User: The target is L-rhamnose mutarotase from Pseudomonadota: MKRFGFSIEVVNDAALEMYKEMHKQVPQEISGDKGALKKIGLQRMSIYLLPNNTLFMQIEANDDFDPLRDFTYALSLHPVVKEWDDKMHGKDNPLLRRSPNNNTELNWLRLEQVYDWSITEIANVS
The starting design is an 86-residue minibinder: NLHYIYWFYRVAARVLRVLQRRLRRLQQQLSQQGQQQQQQQQGGGGGSAAALRRQARELRESLQHLRRLYQQWREEYERRRREAQQ

Modelled complex:
């Protein structure tokens, strides 16, 4: 299992309230049992709000997961996935804004993992 | 998926109403604090009023953006609804 961390900025306070409200009822074609997130190999996705309208996303995924390849592939799985992505990152008043330090094709800035601990790995590591 | 396009702009409408109410509460707090400042002539209250004015200004700007977004999403829904009827 792979773990990844990402960050992105929300464009303003109203966009943040929109983001929160939209996540109260994520379309089943994205988050459901047959949705895109499961189909691309995600096991968990958690999104946290940091200061200054910054979001932190942590994912856990299958060992063969590649963020650029697989998040791109997700856009083809159902039209609502593409519509959701356009609302978040598209050209017409997106809710989210790329970090200025992000030089990749991903919208979210990929972060460096500096520590990883789990209760199931204590016996193997120590 | 016309029902999700409908849902998107209805979410924007709901958030607009919530934020408009929040702005009205901030403006009421500013009016109340202004009256207290005249009576008490306290510098500390001036700093708090400045923070509230900043918050209200930022919220007004955010609301302008959200209103434009709401109109854009509503127009997208109306366009797709008309196309589906053909």
């Amino acid at each position: 299992m792979k773990r990844f961390g990402f960050s992105i900025e929300v464009v303003n306070d109203a966009a943040l309230e929109m983001y929160k409200e939209m996540h109260k009822q994520v379309p089943q074609e994205i988050s459901g049992d047959k949705g895109a997130l499961k189909k691309i190999g995600l096991q968990r996705m958690s999104i946290y709000l940091l200061p200054n309208n910054t979001l932190f996303m942590q994912i856990e995924a299958n060992d063969d997961f590649d963020p650029l390849r697989d998040f791109t592939y997700a856009l083809s799985l159902h039209p609502v996935v593409k519509e959701w992505d356009d609302k978040m990152h598209g050209k017409d008043n997106p809710l989210l804004r790329r970090s200025p330090n992000n030089n990749t094709e991903l919208n979210w800035l990929r972060l460096e993992q500096v520590y990883d601990w789990s209760i199931t790995e204590i016996a193997n590591v120590s | 998926n016309l029902h999700y396009i409908y849902w998107f702009y209805r979410v924007a409408a709901r958030v607009l109403r919530v934020l408009q109410r929040r702005l009205r509460r901030l403006q009421q707090q500013l009016s109340q604090q202004g009256q207290q400042q005249q009576q008490q002539q306290q510098g500390g209250g001036g700093g708090s009023a400045a923070a509230l004015r900043r918050q209200a200004r930022e919220l007004r700007e955010s609301l302008q953006h959200l209103r434009r977004l709401y109109q854009q999403w509503r127009e997208e829904y109306e366009r797709r609804r008309r196309e589906a009827q053909q």
Where do they meet?

Expert: Two binder helices lie across a largely helical face of the target. There, Ala14, Met18, Met22, Val80 and Trp84 offer nonpolar surface, bordered by the charged Glu17, Glu21, Glu29, Glu83 and Lys87 and by loops around Asn12 and Asn93. The structures and the direction of every binding change come from computation, with no measurement to confirm them. Each trial makes a substitution in the template, the best design so far.

User: The first trial is Arg22→Lys, in the binder's first helix, where the arginine forms a salt bridge with target Glu17. What happens?

Expert: The score is essentially unchanged, and the template stays. Lysine keeps the positive charge but makes no steady target contact, which suggests that this bridge contributes little.

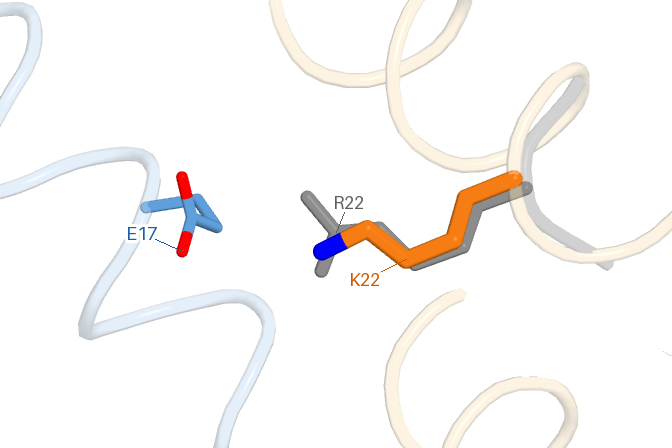
Arg22→Lys beside target Glu17, with the old side chain gray, the new one orange and target residues blue. In every panel, a dashed line is a polar contact in that particular model; some don't hold up in repeat predictions, and the text doesn't count them.

User: In the same helix, Trp7 packs against target Met22 and Gln25 and hydrogen-bonds to the latter. What does Trp7→Gln do?

Expert: It is expected to reduce affinity. Glutamine finds no lasting partner on the target. It can form hydrogen bonds, but probably cannot replace the broad ring that covers the methionine.

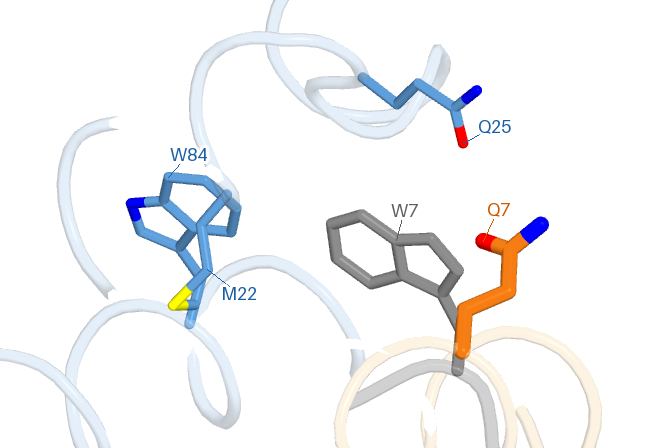
Trp7→Gln with target Met22, Gln25 and Trp84.

User: In the second helix, Arg80 forms a salt bridge with target Glu83. How does Arg80→Ser compare?

Expert: It comes out about level, so arginine stays. Serine makes no steady contact. Binder Phe8 takes over from Ile5 in packing against target Glu83, and binder Trp7 loses its hydrogen bond. The bridge appears dispensable, perhaps because water competes well for charges at an interface's edge.

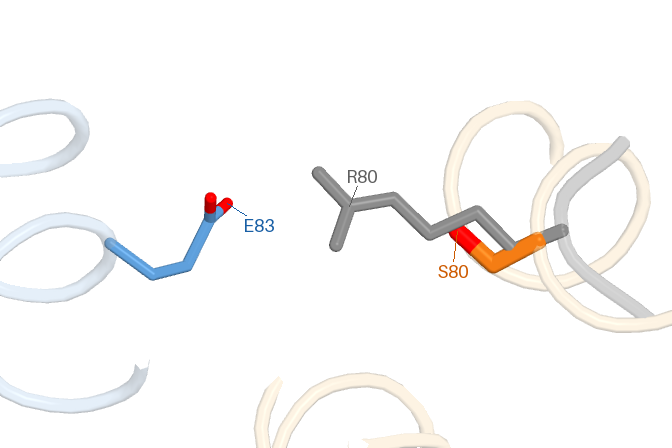
Arg80→Ser beside target Glu83.

User: What about Val15→Asn? This first-helix valine rests against target Glu17, Met18 and Glu21.

Expert: The variant is far inferior by the score. The complex cannot be placed with confidence, so there are no new contacts to interpret. A polar amide is plausibly a poor replacement for a nonpolar group nestled against methionine.

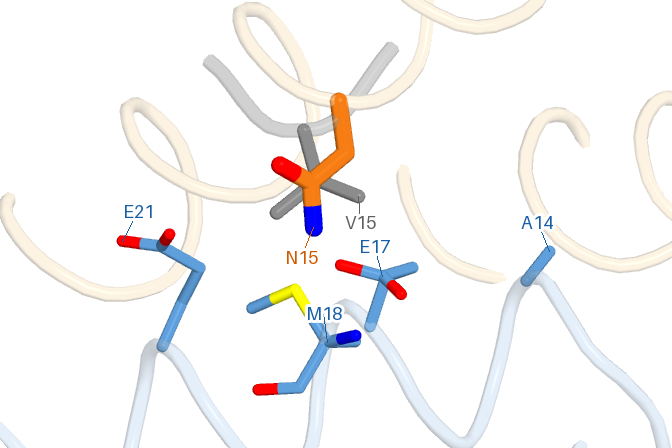
Val15→Asn with target Ala14, Glu17, Met18 and Glu21.

User: And Arg22→Ile, at the position bridging to target Glu17?

Expert: Affinity is expected to fall. Isoleucine has no steady target contact, but neither does lysine, so the missing bridge cannot explain the difference. This position may prefer a long, positively charged side chain to a branched, nonpolar one.

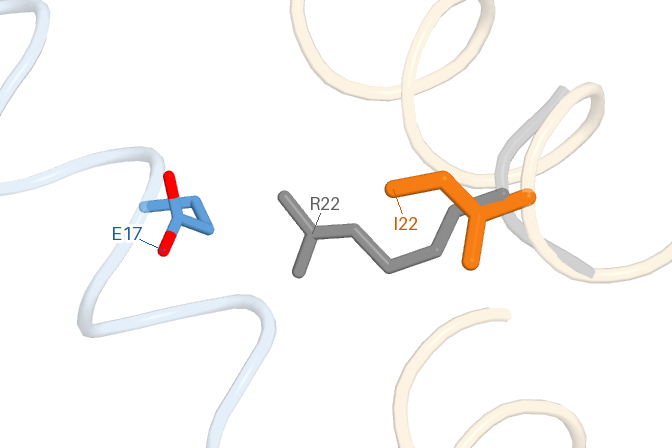
Arg22→Ile beside target Glu17.

User: His65, in the second helix, packs against target Asn93. What comes of His65→Phe?

Expert: This substitution is expected to enhance affinity, and it enters the template. Phenylalanine keeps the Asn93 contact and also reaches target Val11, Asn12, Ala15 and Leu95. Binder Leu69 now meets target Met18 and binder Trp73 meets target Met22, although Trp7 gives up its hydrogen bond. The larger, less polar ring seems to fill a partly hydrophobic hollow and settle the helix against the target.

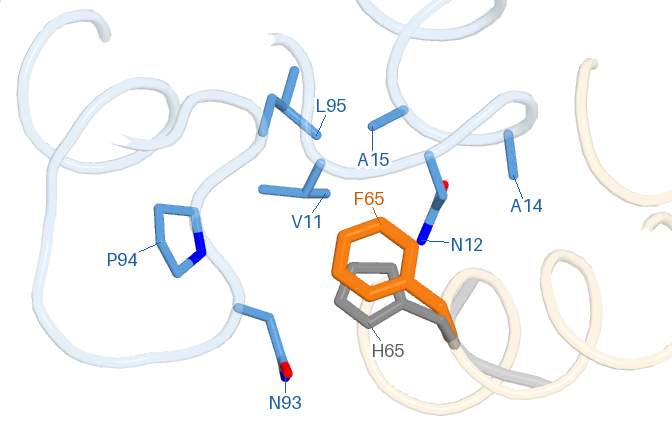
His65→Phe with target Val11, Asn12, Ala15, Asn93 and Leu95.

User: With phenylalanine touching those residues, how does Phe65→Leu fare?

Expert: A large reduction in affinity is expected. Leucine only grazes target Asn12. Binder Trp7 regains its hydrogen bond, but Leu66 and Leu69 come away from target Met18, and Trp73 from target Met22. Hydrophobicity alone appears insufficient without the ring's reach and flat shape.

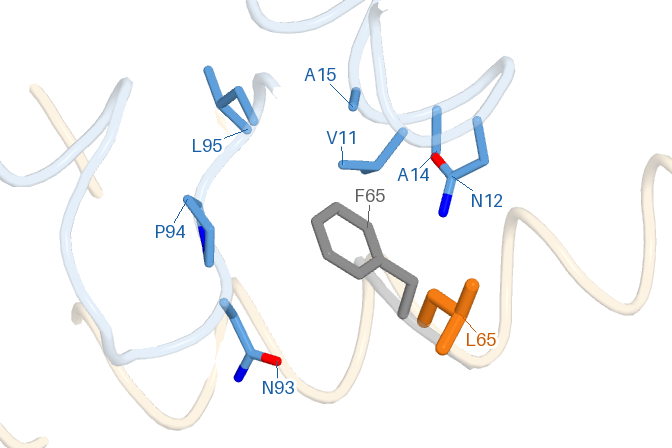
Phe65→Leu with target Val11, Asn12, Ala15, Asn93 and Leu95.

User: One turn earlier in that helix, Ser62 sits against target Ala14. What is the result of Ser62→Arg?

Expert: It is inferior to the template by the score. Arginine keeps the Ala14 contact and adds packing and a salt bridge with target Asp13. However, binder Leu19 loses target Ala14, and Phe65 loses target Asn93. The long side chain may disturb its neighbors more than the bridge repays.

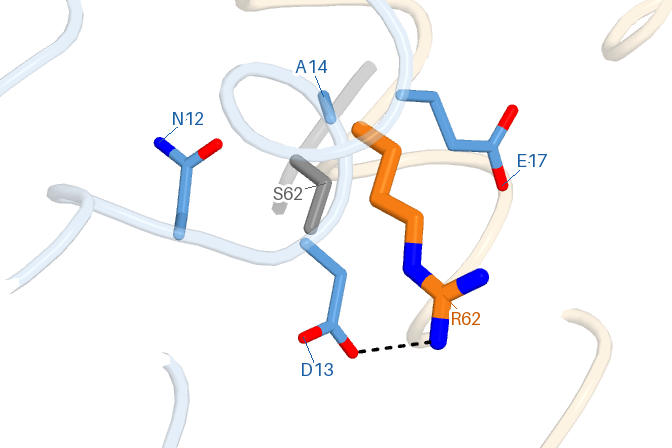
Ser62→Arg with target Asn12, Asp13, Ala14 and Glu17.

User: In the first helix, Phe8 packs against target Met22, Trp84 and Lys87. What does Phe8→Tyr give?

Expert: A design that is superior by the score and becomes the template. Tyrosine has the same partners, while binder Asn1 picks up target Val80 and Ile5 leaves target Glu83. A close approach of like charges, binder Glu76 and target Glu83, also disappears. That relief may help, but the hydroxyl shows no hydrogen bond to the target, so the contacts do not clearly explain the gain.

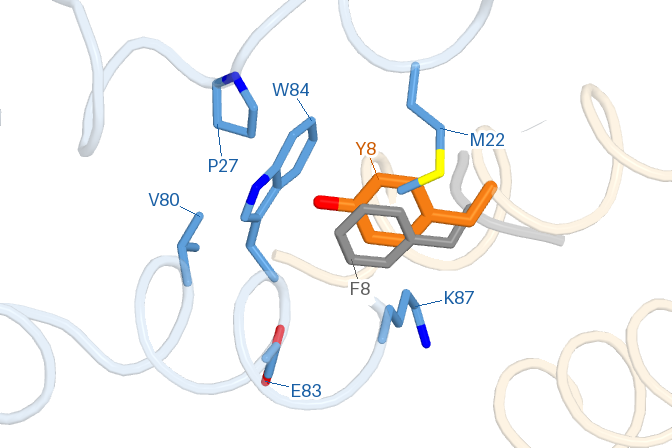
Phe8→Tyr with target Met22, Glu83, Trp84 and Lys87.

User: What about Ser62→Thr, where the serine still touches target Ala14?

Expert: It is expected to reduce affinity. Threonine contacts target Asn12 instead, and binder Val15 loses target Glu21. Since both larger replacements do worse, the likely explanation is limited room here.

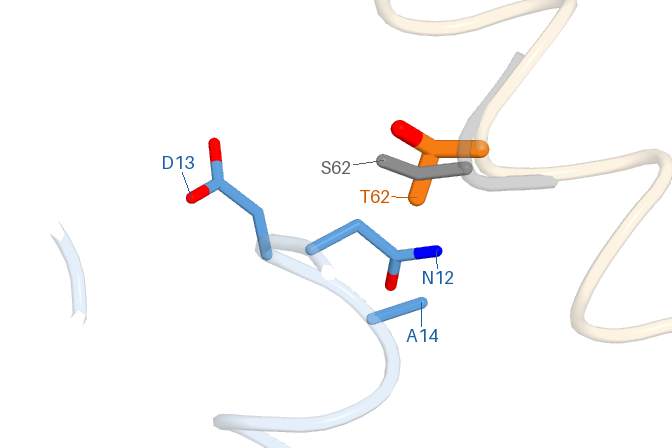
Ser62→Thr with target Asn12, Asp13 and Ala14.

User: In this template, Val15 packs against target Met18 and Glu21. How does Val15→Ala do?

Expert: Expected affinity drops sharply. Alanine only brushes target Met18, and binder Leu69 loses that methionine too. Taken with the asparagine result, this suggests the position needs both nonpolar character and enough bulk to fill the space.

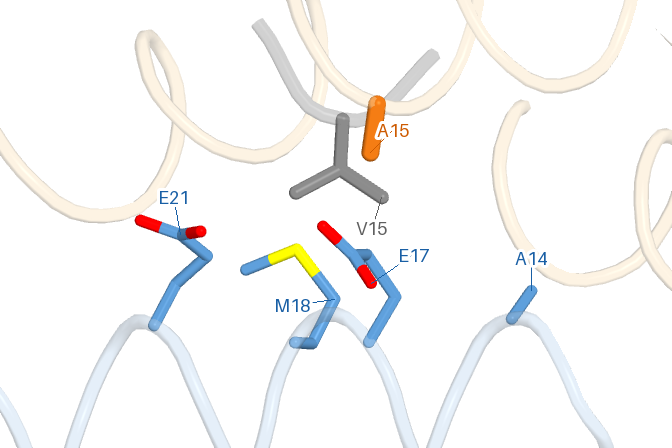
Val15→Ala with target Ala14, Glu17, Met18 and Glu21.

User: Leu69, in the second helix, lies against target Met18 and Asn93. What happens with Leu69→Tyr?

Expert: By the score, it is far inferior. Tyrosine keeps Met18, trades Asn93 for target Lys87 and Leu95, and hydrogen-bonds to the Lys87 backbone. Nearby, binder Gln72 gains a hydrogen bond to target Asp92 but loses its packing there and its bond to target Asn93. The ring may be too big for this spot, disturbing the fit along the loop despite its added contacts.

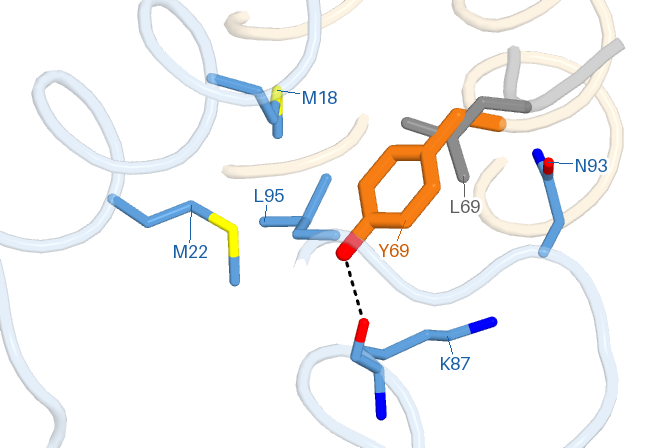
Leu69→Tyr with target Met18, Lys87, Asn93 and Leu95.

User: Arg80→Glu reverses the charge that pairs with target Glu83. What is the effect?

Expert: There is no appreciable change in the score, and the template is kept. The new glutamate has no steady target contact, and binder Glu76 again lies near target Glu83. As with serine, the arginine's bridge seems to matter little.

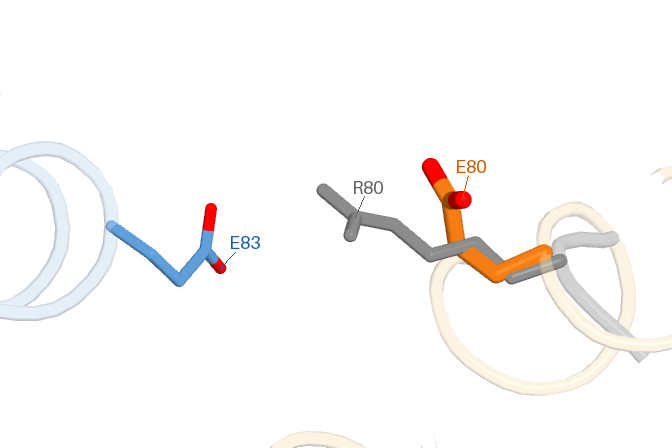
Arg80→Glu beside target Glu83.

User: Near the start of the first helix, Tyr4 packs against target Pro27, Glu29 and Val80 and hydrogen-bonds to Glu29. What about Tyr4→Pro?

Expert: Proline is expected to reduce affinity. It makes only glancing contact with target Val80 and Glu83. Binder Trp7 and Tyr8 gain contacts, but Asn1 leaves target Val80, and Leu69 and Trp73 lose target Met18 and Met22, respectively. Losing the ring and its hydrogen bond is a likely cause, though proline may also alter the helix's first turn.

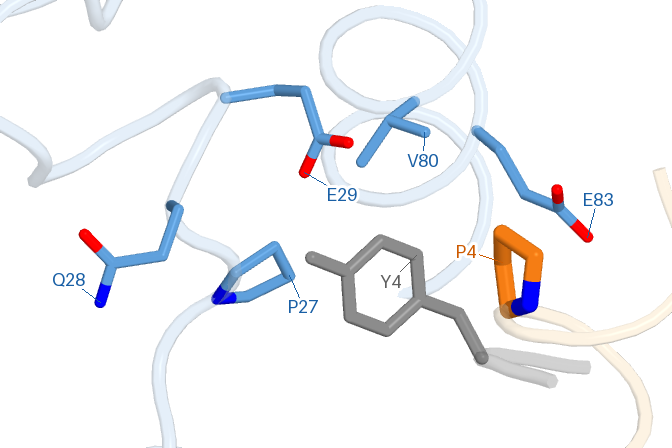
Tyr4→Pro with target Pro27, Glu29, Val80 and Glu83.

User: Tyr8 lies against target Met22, Trp84 and Lys87. How does Tyr8→Asp compare?

Expert: The result is inferior by the score. Aspartate forms a salt bridge with target Lys87 but gives up the ring's packing. Binder Val15 loses target Glu21, and Leu69 loses target Met18 and Asn93. A charge pair apparently cannot make up for leaving nonpolar surface uncovered.

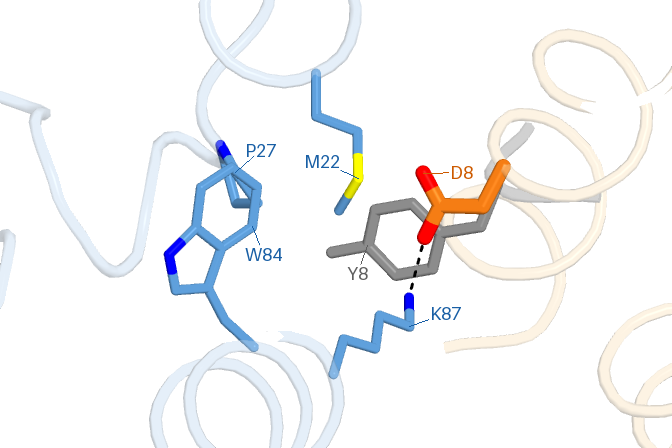
Tyr8→Asp with target Met22, Trp84 and Lys87.

User: And Tyr8→Ala, against those same target residues?

Expert: Here too, affinity is expected to decrease. Alanine retains only target Lys87. Binder Tyr4 turns to target Glu83, Trp84 and Lys87, abandoning Glu29, while Trp73 loses target Met22. Tyr4 seems to move toward the vacancy without making up for it, which again points to a need for an aromatic ring at position 8.

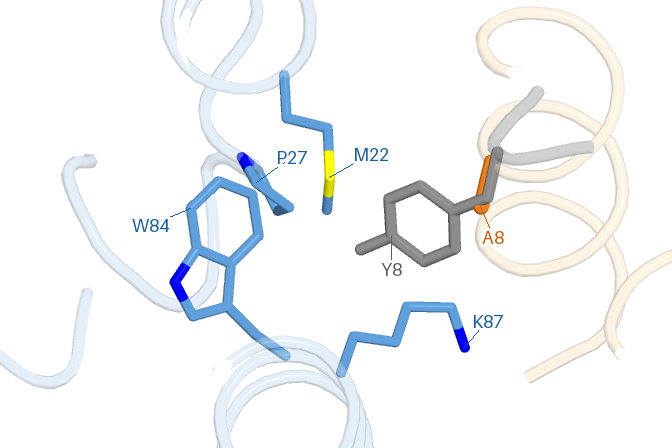
Tyr8→Ala with target Met22, Trp84 and Lys87.

User: Phe65 contacts target Val11, Asn12, Ala15, Asn93 and Leu95. What does Phe65→Glu do?

Expert: It is expected to reduce affinity greatly. Glutamate scarcely reaches target Asn12, and binder Leu69 and Trp73 lose target Met18 and Met22, respectively. Charge probably suits this hollow poorly, but leucine causes similar losses, so the missing ring is the likelier common cause.

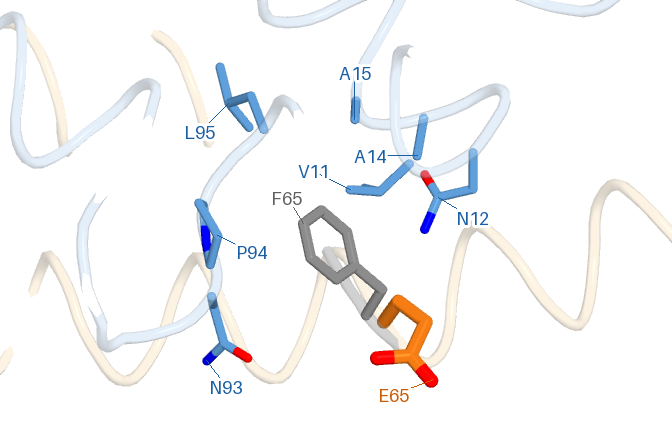
Phe65→Glu with target Val11, Asn12, Ala15, Asn93 and Leu95.

User: Which design is best overall?

Expert: The template carrying His65→Phe and Phe8→Tyr. It is far superior to the starting design by the score, and its interface is predicted with confidence.

Its sequence is: NLHYIYWYYRVAARVLRVLQRRLRRLQQQLSQQGQQQQQQQQGGGGGSAAALRRQARELRESLQFLRRLYQQWREEYERRRREAQQ

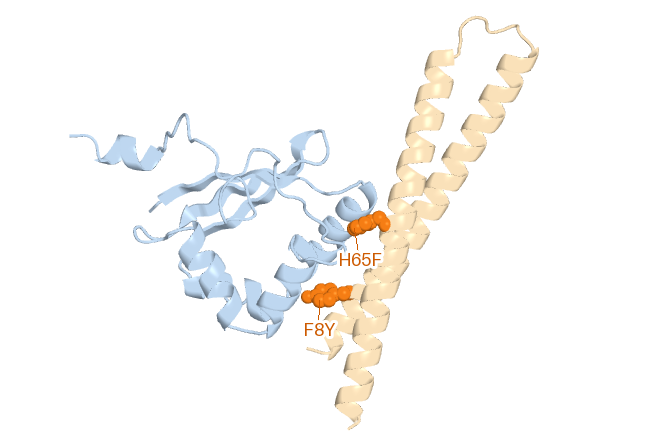
The whole final complex, with the target pale blue, the binder pale orange and the side chains that differ from the start as orange spheres.

User: What does this target want from a binder?

Expert: The predictions favor well-fitted aromatic and nonpolar side chains around the target's Met18 and Met22. In the binder's first helix, that means Tyr4 reaching target Pro27, Glu29 and Val80, Trp7 over target Met22 and Gln25, and a ring at position 8, preferably tyrosine, against target Met22, Trp84 and Lys87. Position 15 favors valine against target Met18 over a smaller or polar residue.

In the second helix, they favor phenylalanine at 65, in the hollow lined by target Val11, Ala15 and Leu95, with a compact leucine at 69 and a small serine at 62. Binder Leu66, Gln72 and Trp73 also contact the target, but no trial replaces them.

The salt bridges tested appear to count for less: binder position 80 tolerates serine or glutamate, and position 22 accepts lysine, though isoleucine does worse. The predictions argue against removing the rings at 4, 7, 8 and 65, enlarging 62 or 69, and giving up close packing to gain a salt bridge or hydrogen bond.